Scientist: The target is a phospholipid N-methyltransferase from Gammaproteobacteria: MSDTRLLLRLWLTKPRQIATWTPTGTAVAQAYVDALDAAPRDGHIVELGAGTGPITGAMIDAGCDRSRLCIVEYDHALVVLLKQRFGHTGIVQGDARALDALFDAHGIDRVAAIVSTLPILHFSRTDQKRVLDGCFSRALPGATFTQITYLPGSPIRRRALSRWGYCARRFKRVNRNWPPATLWQYQPASAD

The starting design is a 91-residue minibinder: NGKELVEYVLAYLAFLYSILNPDDEEQKFYLDLVIELLDVFGEAYAEGNFDLEEIFEEARKRFAEKFDGEDAEEFLEDLEDISKDQAKLLQ

What does the site look like?

Colleague: Binder helix 1 lies against a hydrophobic loop surface formed by target Y150, L151, P152 and W178 to P180. Helices 2 and 4 bring acidic residues to target R125, R157, R158, R170 and R173. These structures, and every gain, loss or tie, are computational estimates rather than measurements.

Scientist: Binder E26 forms salt bridges with target R125 and R157. After E to D at position 26, how well does it bind?

Colleague: Better, by prediction, so this becomes the running best. Aspartate keeps both bridges and also rests against R157, suggesting that the shorter acid fits more snugly.

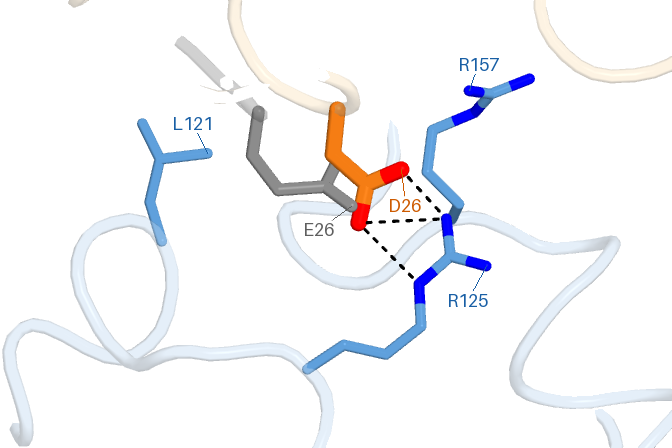
E to D at position 26, with the old side chain gray, the new one orange, and target L121, R125 and R157 blue. Here and below, any dashes link polar atoms that lie close in one sampled model; the discussion ignores those that don't recur across predictions.

Scientist: Binder L16 touches target L151 and P152. Is L to M at position 16 predicted to give a better binder?

Colleague: No, a comparable one, so leucine stays. Methionine reaches the same partners and probably supplies similar hydrophobic cover.

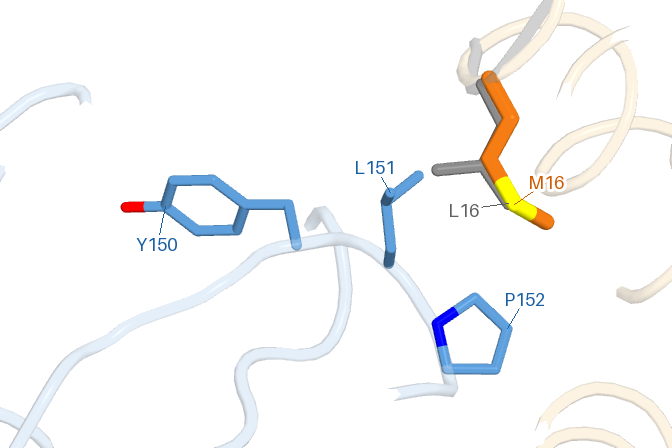
L to M at position 16, with target Y150, L151 and P152.

Scientist: L to A at position 89 trims a side chain touching target N175. Which binds more tightly, this variant or the running best?

Colleague: Neither, as modelled, and leucine remains. Alanine has no lasting target contact, so that interaction seems dispensable.

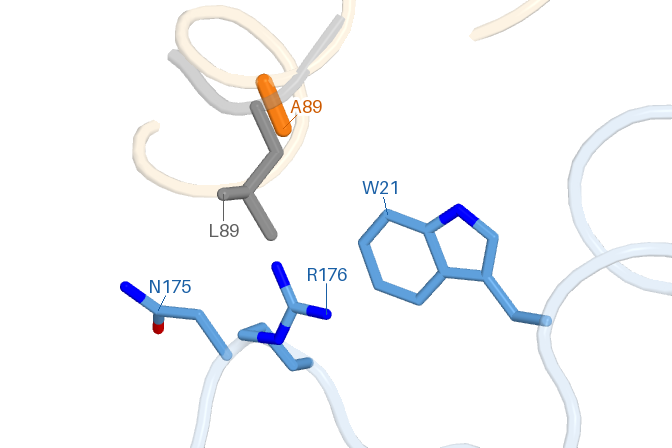
L to A at position 89, with target N175 and R176.

Scientist: Binder L38 sits against target L7. Does L to F at position 38 damage binding?

Colleague: It doesn't; predicted binding improves, and the mutation is kept. The ring spans target L7, L8 and W11, while binder E7 and L10 also meet W11. Broader coverage of this hydrophobic helix likely explains the gain.

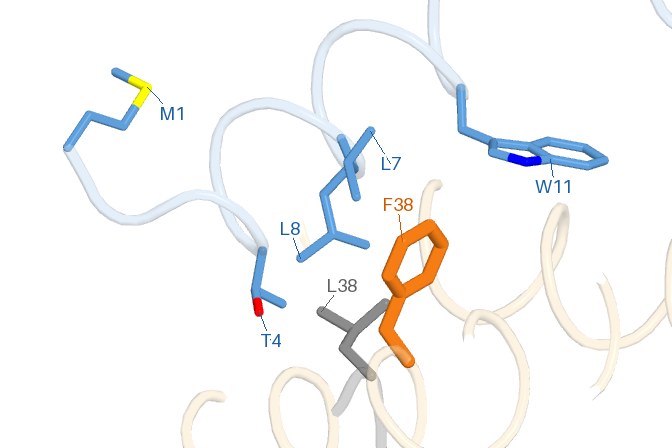
L to F at position 38, with target L7, L8 and W11.

Scientist: Binder Y12 hydrogen-bonds to the target's Y150 backbone and touches P152, W178 and P180; F38 covers that helix. Is Y to I at position 12, with F to W at position 38, harmful or helpful?

Colleague: Very harmful, the prediction says, so both are dropped. Isoleucine loses the hydrogen bond and P152. Tryptophan keeps the helix contacts and adds target T4, though binder A14, Y17 and S18 lose contacts nearby. Either the missing tyrosine or the bulkier ring could be responsible.

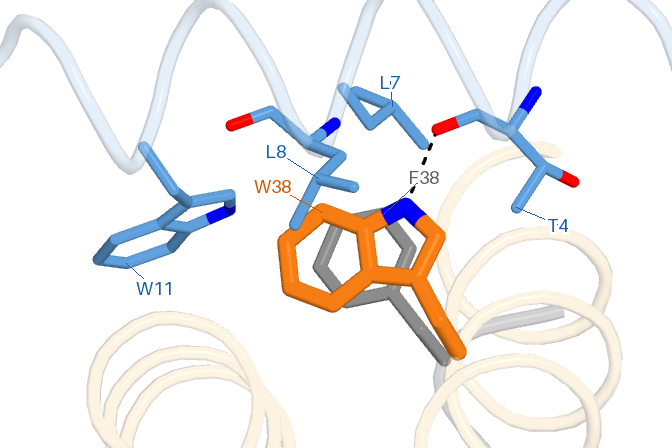
F to W at position 38, with target T4, L7, L8 and W11.

Scientist: Binder Y17 touches target R5 and L8, and F75 touches target L151 and P152. With Y to R at position 17 and F to W at position 75, is binding up, down or flat?

Colleague: Down, as computed; neither is kept. Arginine only grazes target T4, and tryptophan holds P152 but loses L151. Reduced packing may be the cause, though the mutations' effects can't be separated.

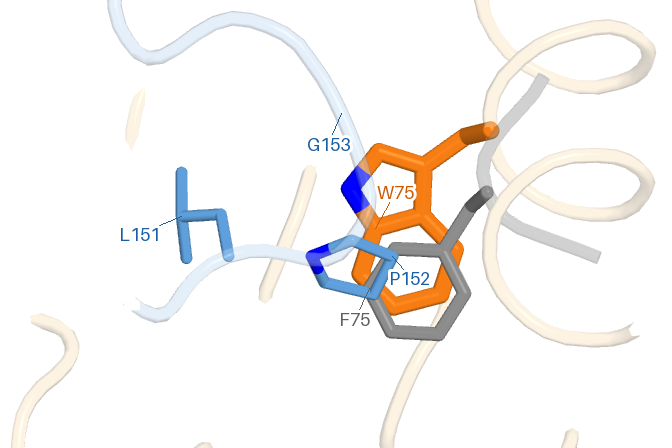
F to W at position 75, with target L151, P152 and G153.

Scientist: Binder Y30 touches target L121, L151 and R157 and hydrogen-bonds to the S154 backbone. Binder D78 meets target P152, bonds to the G153 backbone and pairs with R170 and R173. How is binding after Y to R at position 30 and D to G at position 78?

Colleague: Predicted to be better, and both join the running best. Arginine keeps tyrosine's contacts and adds a hydrogen bond to the target's P155 backbone. Glycine gives up the salt bridges, merely brushing P152 and R173. The extra bond may help, or removing aspartate may let helix 4 settle; neither mutation alone can take the credit.

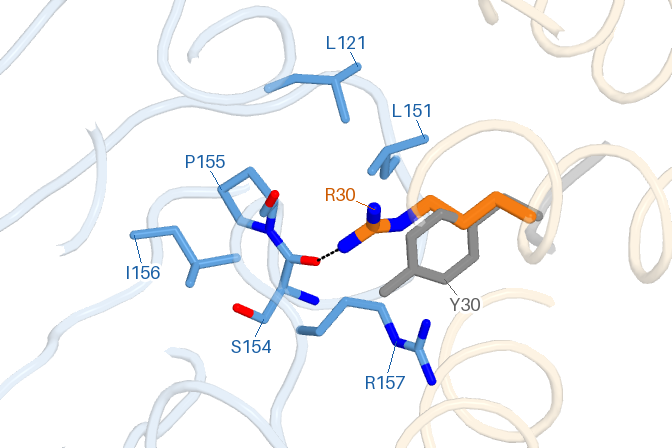
Y to R at position 30, with target L121, L151, S154, P155 and R157.

Scientist: Binder L16 covers target L151 and P152, and F29 lies against target R157. Is L to K at position 16, with F to M at position 29, predicted to bind better?

Colleague: No, predicted far worse, and both are discarded. Methionine still meets R157. Lysine bonds to the target's Y150 backbone but loses P152, while binder F15 loses Y150. Burying a charge in this hydrophobic patch is a plausible cause, though it isn't isolated.

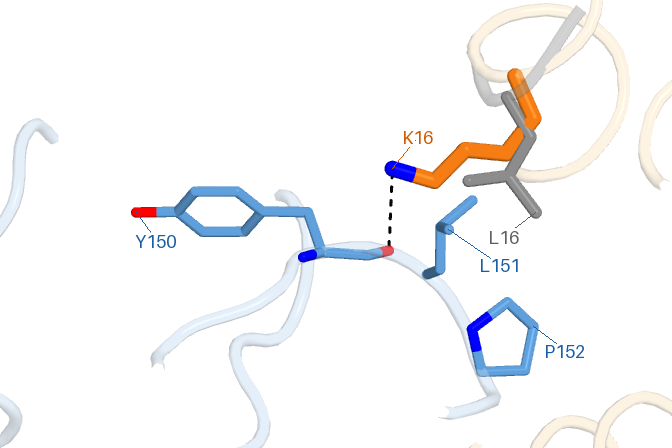
L to K at position 16, with target Y150, L151 and P152.

Scientist: Binder E70 pairs with target R158, and I82 touches target P152, R173 and P180. Which binds more tightly, the running best or a variant with E to Q at position 70 and I to A at position 82?

Colleague: They look equivalent in the predictions, so nothing changes. Glutamine leans on R158 without a salt bridge, and alanine only skims target R173 and N175. Neither the charge nor the bulk seems essential.

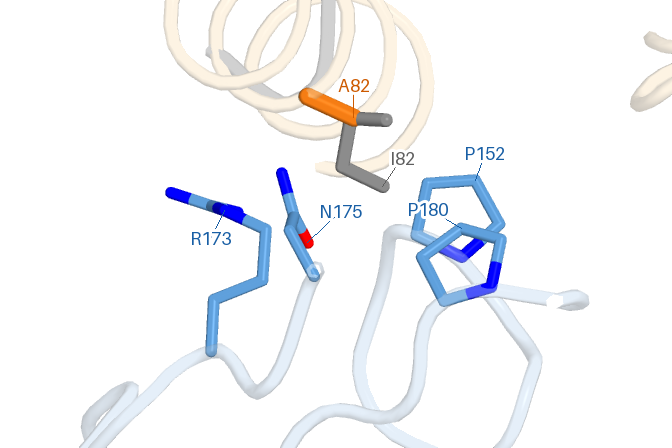
I to A at position 82, with target P152, R173, N175 and P180.

Scientist: Does E to Y at position 70, replacing that partner of target R158, damage binding?

Colleague: It doesn't; computed binding is stable, and glutamate stays. Tyrosine lies against R158, whose charge may be adequately met by binder E74.

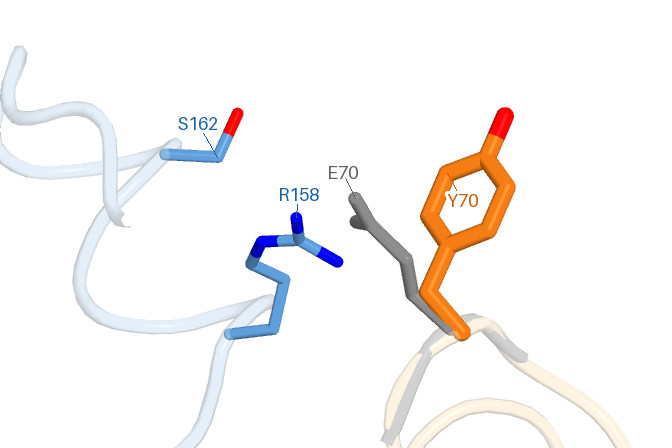
E to Y at position 70, with target R158 and S162.

Scientist: Binder S18 touches target L12. Is S to K at position 18 harmful or helpful?

Colleague: Neither, by prediction, so serine remains. Lysine also touches L12, perhaps through its hydrocarbon stem with the charge left exposed.

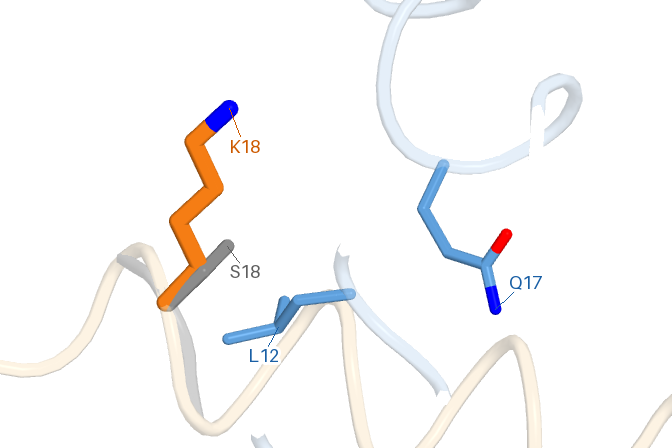
S to K at position 18, with target L12 and Q17.

Scientist: Binder D81 forms salt bridges with target R170 and R173. Up, down or flat for D to S at position 81?

Colleague: Flat, as modelled, and aspartate is retained. Serine hydrogen-bonds to R173, which may compensate if those bridges contribute little.

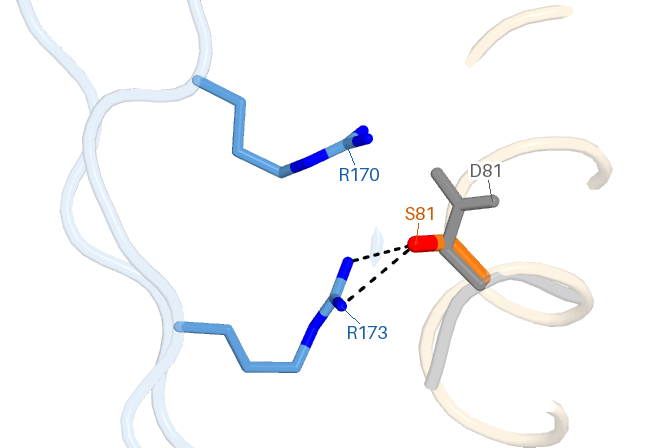
D to S at position 81, with target R170 and R173.

Scientist: Binder Y17 meets target R5 and L8, and F29 meets target R157. After Y to A at position 17 and F to L at position 29, how well does it bind?

Colleague: It is expected to bind about as well, and neither is adopted. Alanine touches target L12 instead, and leucine keeps R157. Neither ring seems necessary, so losing Y17's contacts alone probably doesn't explain the earlier decline with arginine there.

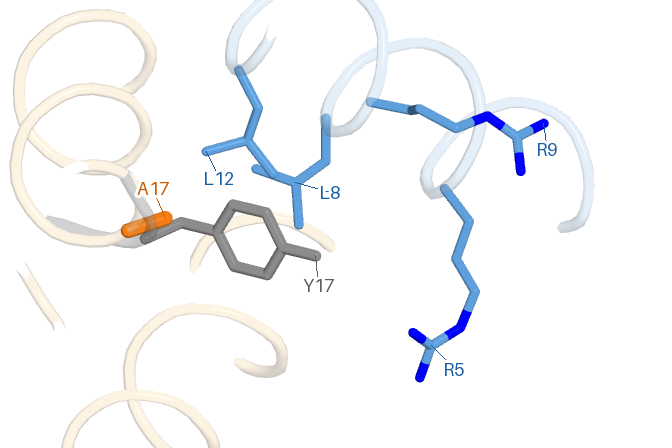
Y to A at position 17, with target R5, L8, R9 and L12.

Scientist: Is I to L at position 82, against target P152, R173 and P180, predicted to be better?

Colleague: No, predicted comparable, so isoleucine stays. Leucine loses P152 and keeps the others, while its backbone hydrogen-bonds to target N175, apparently an even trade.

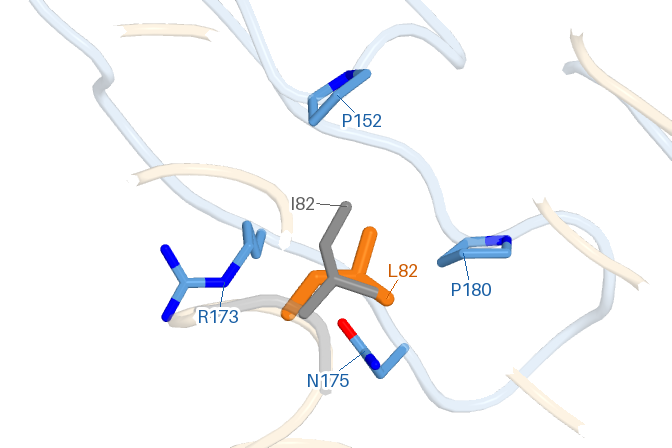
I to L at position 82, with target P152, R173, N175 and P180.

Scientist: Compare I to W at position 82, starting from those same contacts, with the running best. Which binds more tightly?

Colleague: Neither, by computation, and the running best stands. Tryptophan rests on target W178 and P180, but binder Y8 loses W178, so one contact may simply replace another.

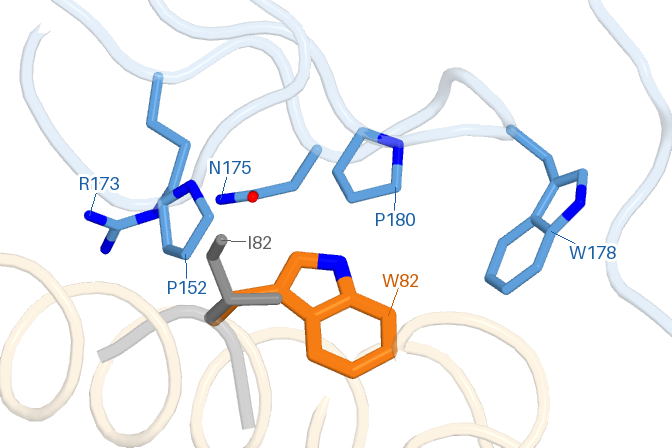
I to W at position 82, with target P152, R173, W178 and P180.

Scientist: Binder R30 bonds to the target backbone at S154 and P155, and I82 still touches target P152, R173 and P180. Does R to F at position 30, with I to Y at position 82, damage binding?

Colleague: It doesn't; predicted binding holds, and neither is carried forward. Phenylalanine keeps the packing but loses both bonds, while tyrosine adds hydrogen bonds to target L151 and T182. These changes might cancel, or both might matter little.

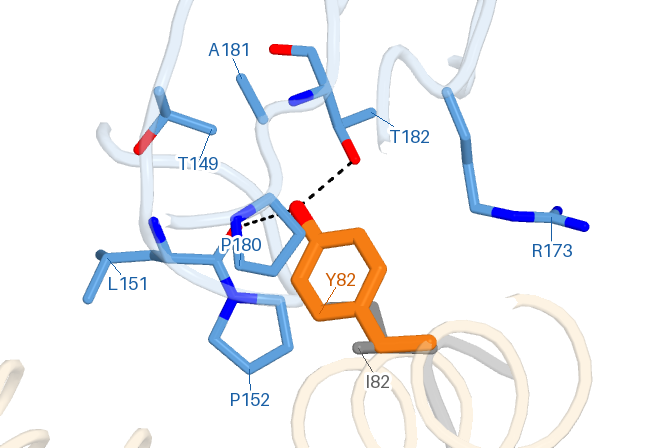
I to Y at position 82, with target L151, P152, R173, P180 and T182.

Scientist: Binder L10 touches target W11, while L79 only grazes target P152. Is L to I at position 10, with L to G at position 79, harmful or helpful?

Colleague: Neither, according to the prediction, so both leucines remain. Isoleucine keeps W11 and glycine stays marginally near P152, which probably explains the tie.

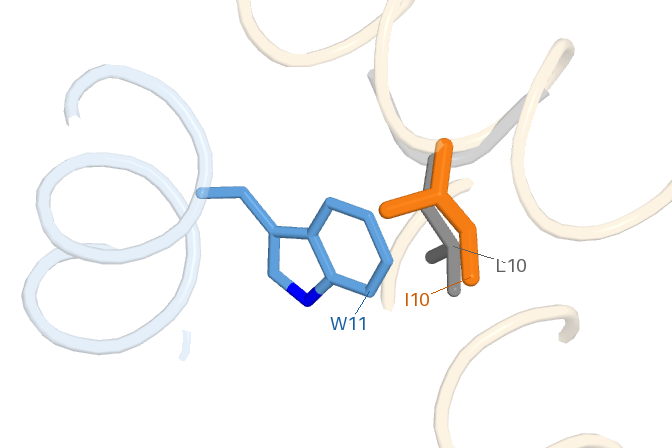
L to I at position 10, with target W11.

Scientist: Which design is best overall?

Colleague: The one combining E to D at position 26, Y to R at position 30, L to F at position 38 and D to G at position 78. It has a confidently modelled interface and is predicted to bind far better than the start: NGKELVEYVLAYLAFLYSILNPDDEDQKFRLDLVIELFDVFGEAYAEGNFDLEEIFEEARKRFAEKFDGEDAEEFLEGLEDISKDQAKLLQ

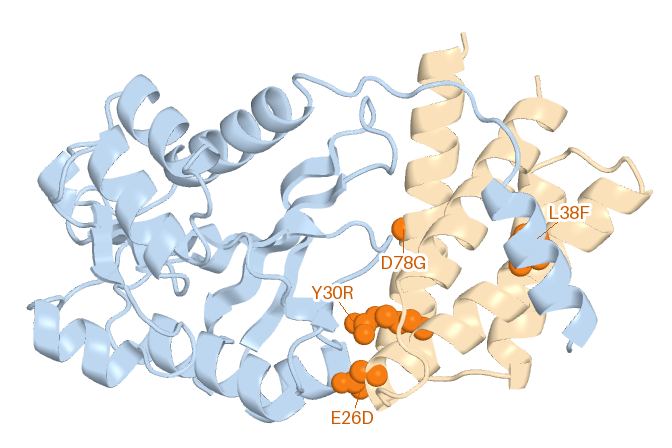
The final complex, with the target pale blue, the binder pale orange, and side chains differing from the start as orange spheres.

Scientist: So what does this target want from a binder?

Colleague: The predictions favor hydrophobic cover with polar contacts around it. Binder Y12, F15, L16 and F75 cover the loops around target P152 and W178, with tyrosine also bonding to backbone; position 16 accepts leucine or methionine. Phenylalanine at 38 suits the target helix bearing L7, L8 and W11. A short acid at 26 suits target R125 and R157, and arginine at 30, which both packs and bonds to backbone, is favored together with glycine at 78.

Binder positions 18, 70, 81, 82 and 89 look tolerant, so not every salt bridge or added contact counts. The predictions argue strongly against lysine at 16 with methionine at 29 and against isoleucine at 12 with tryptophan at 38. They also disfavor arginine at 17 with tryptophan at 75. These warnings come from paired mutations, but they suggest keeping charge out of the hydrophobic center, preserving Y12, and being wary of larger rings at 38 and 75.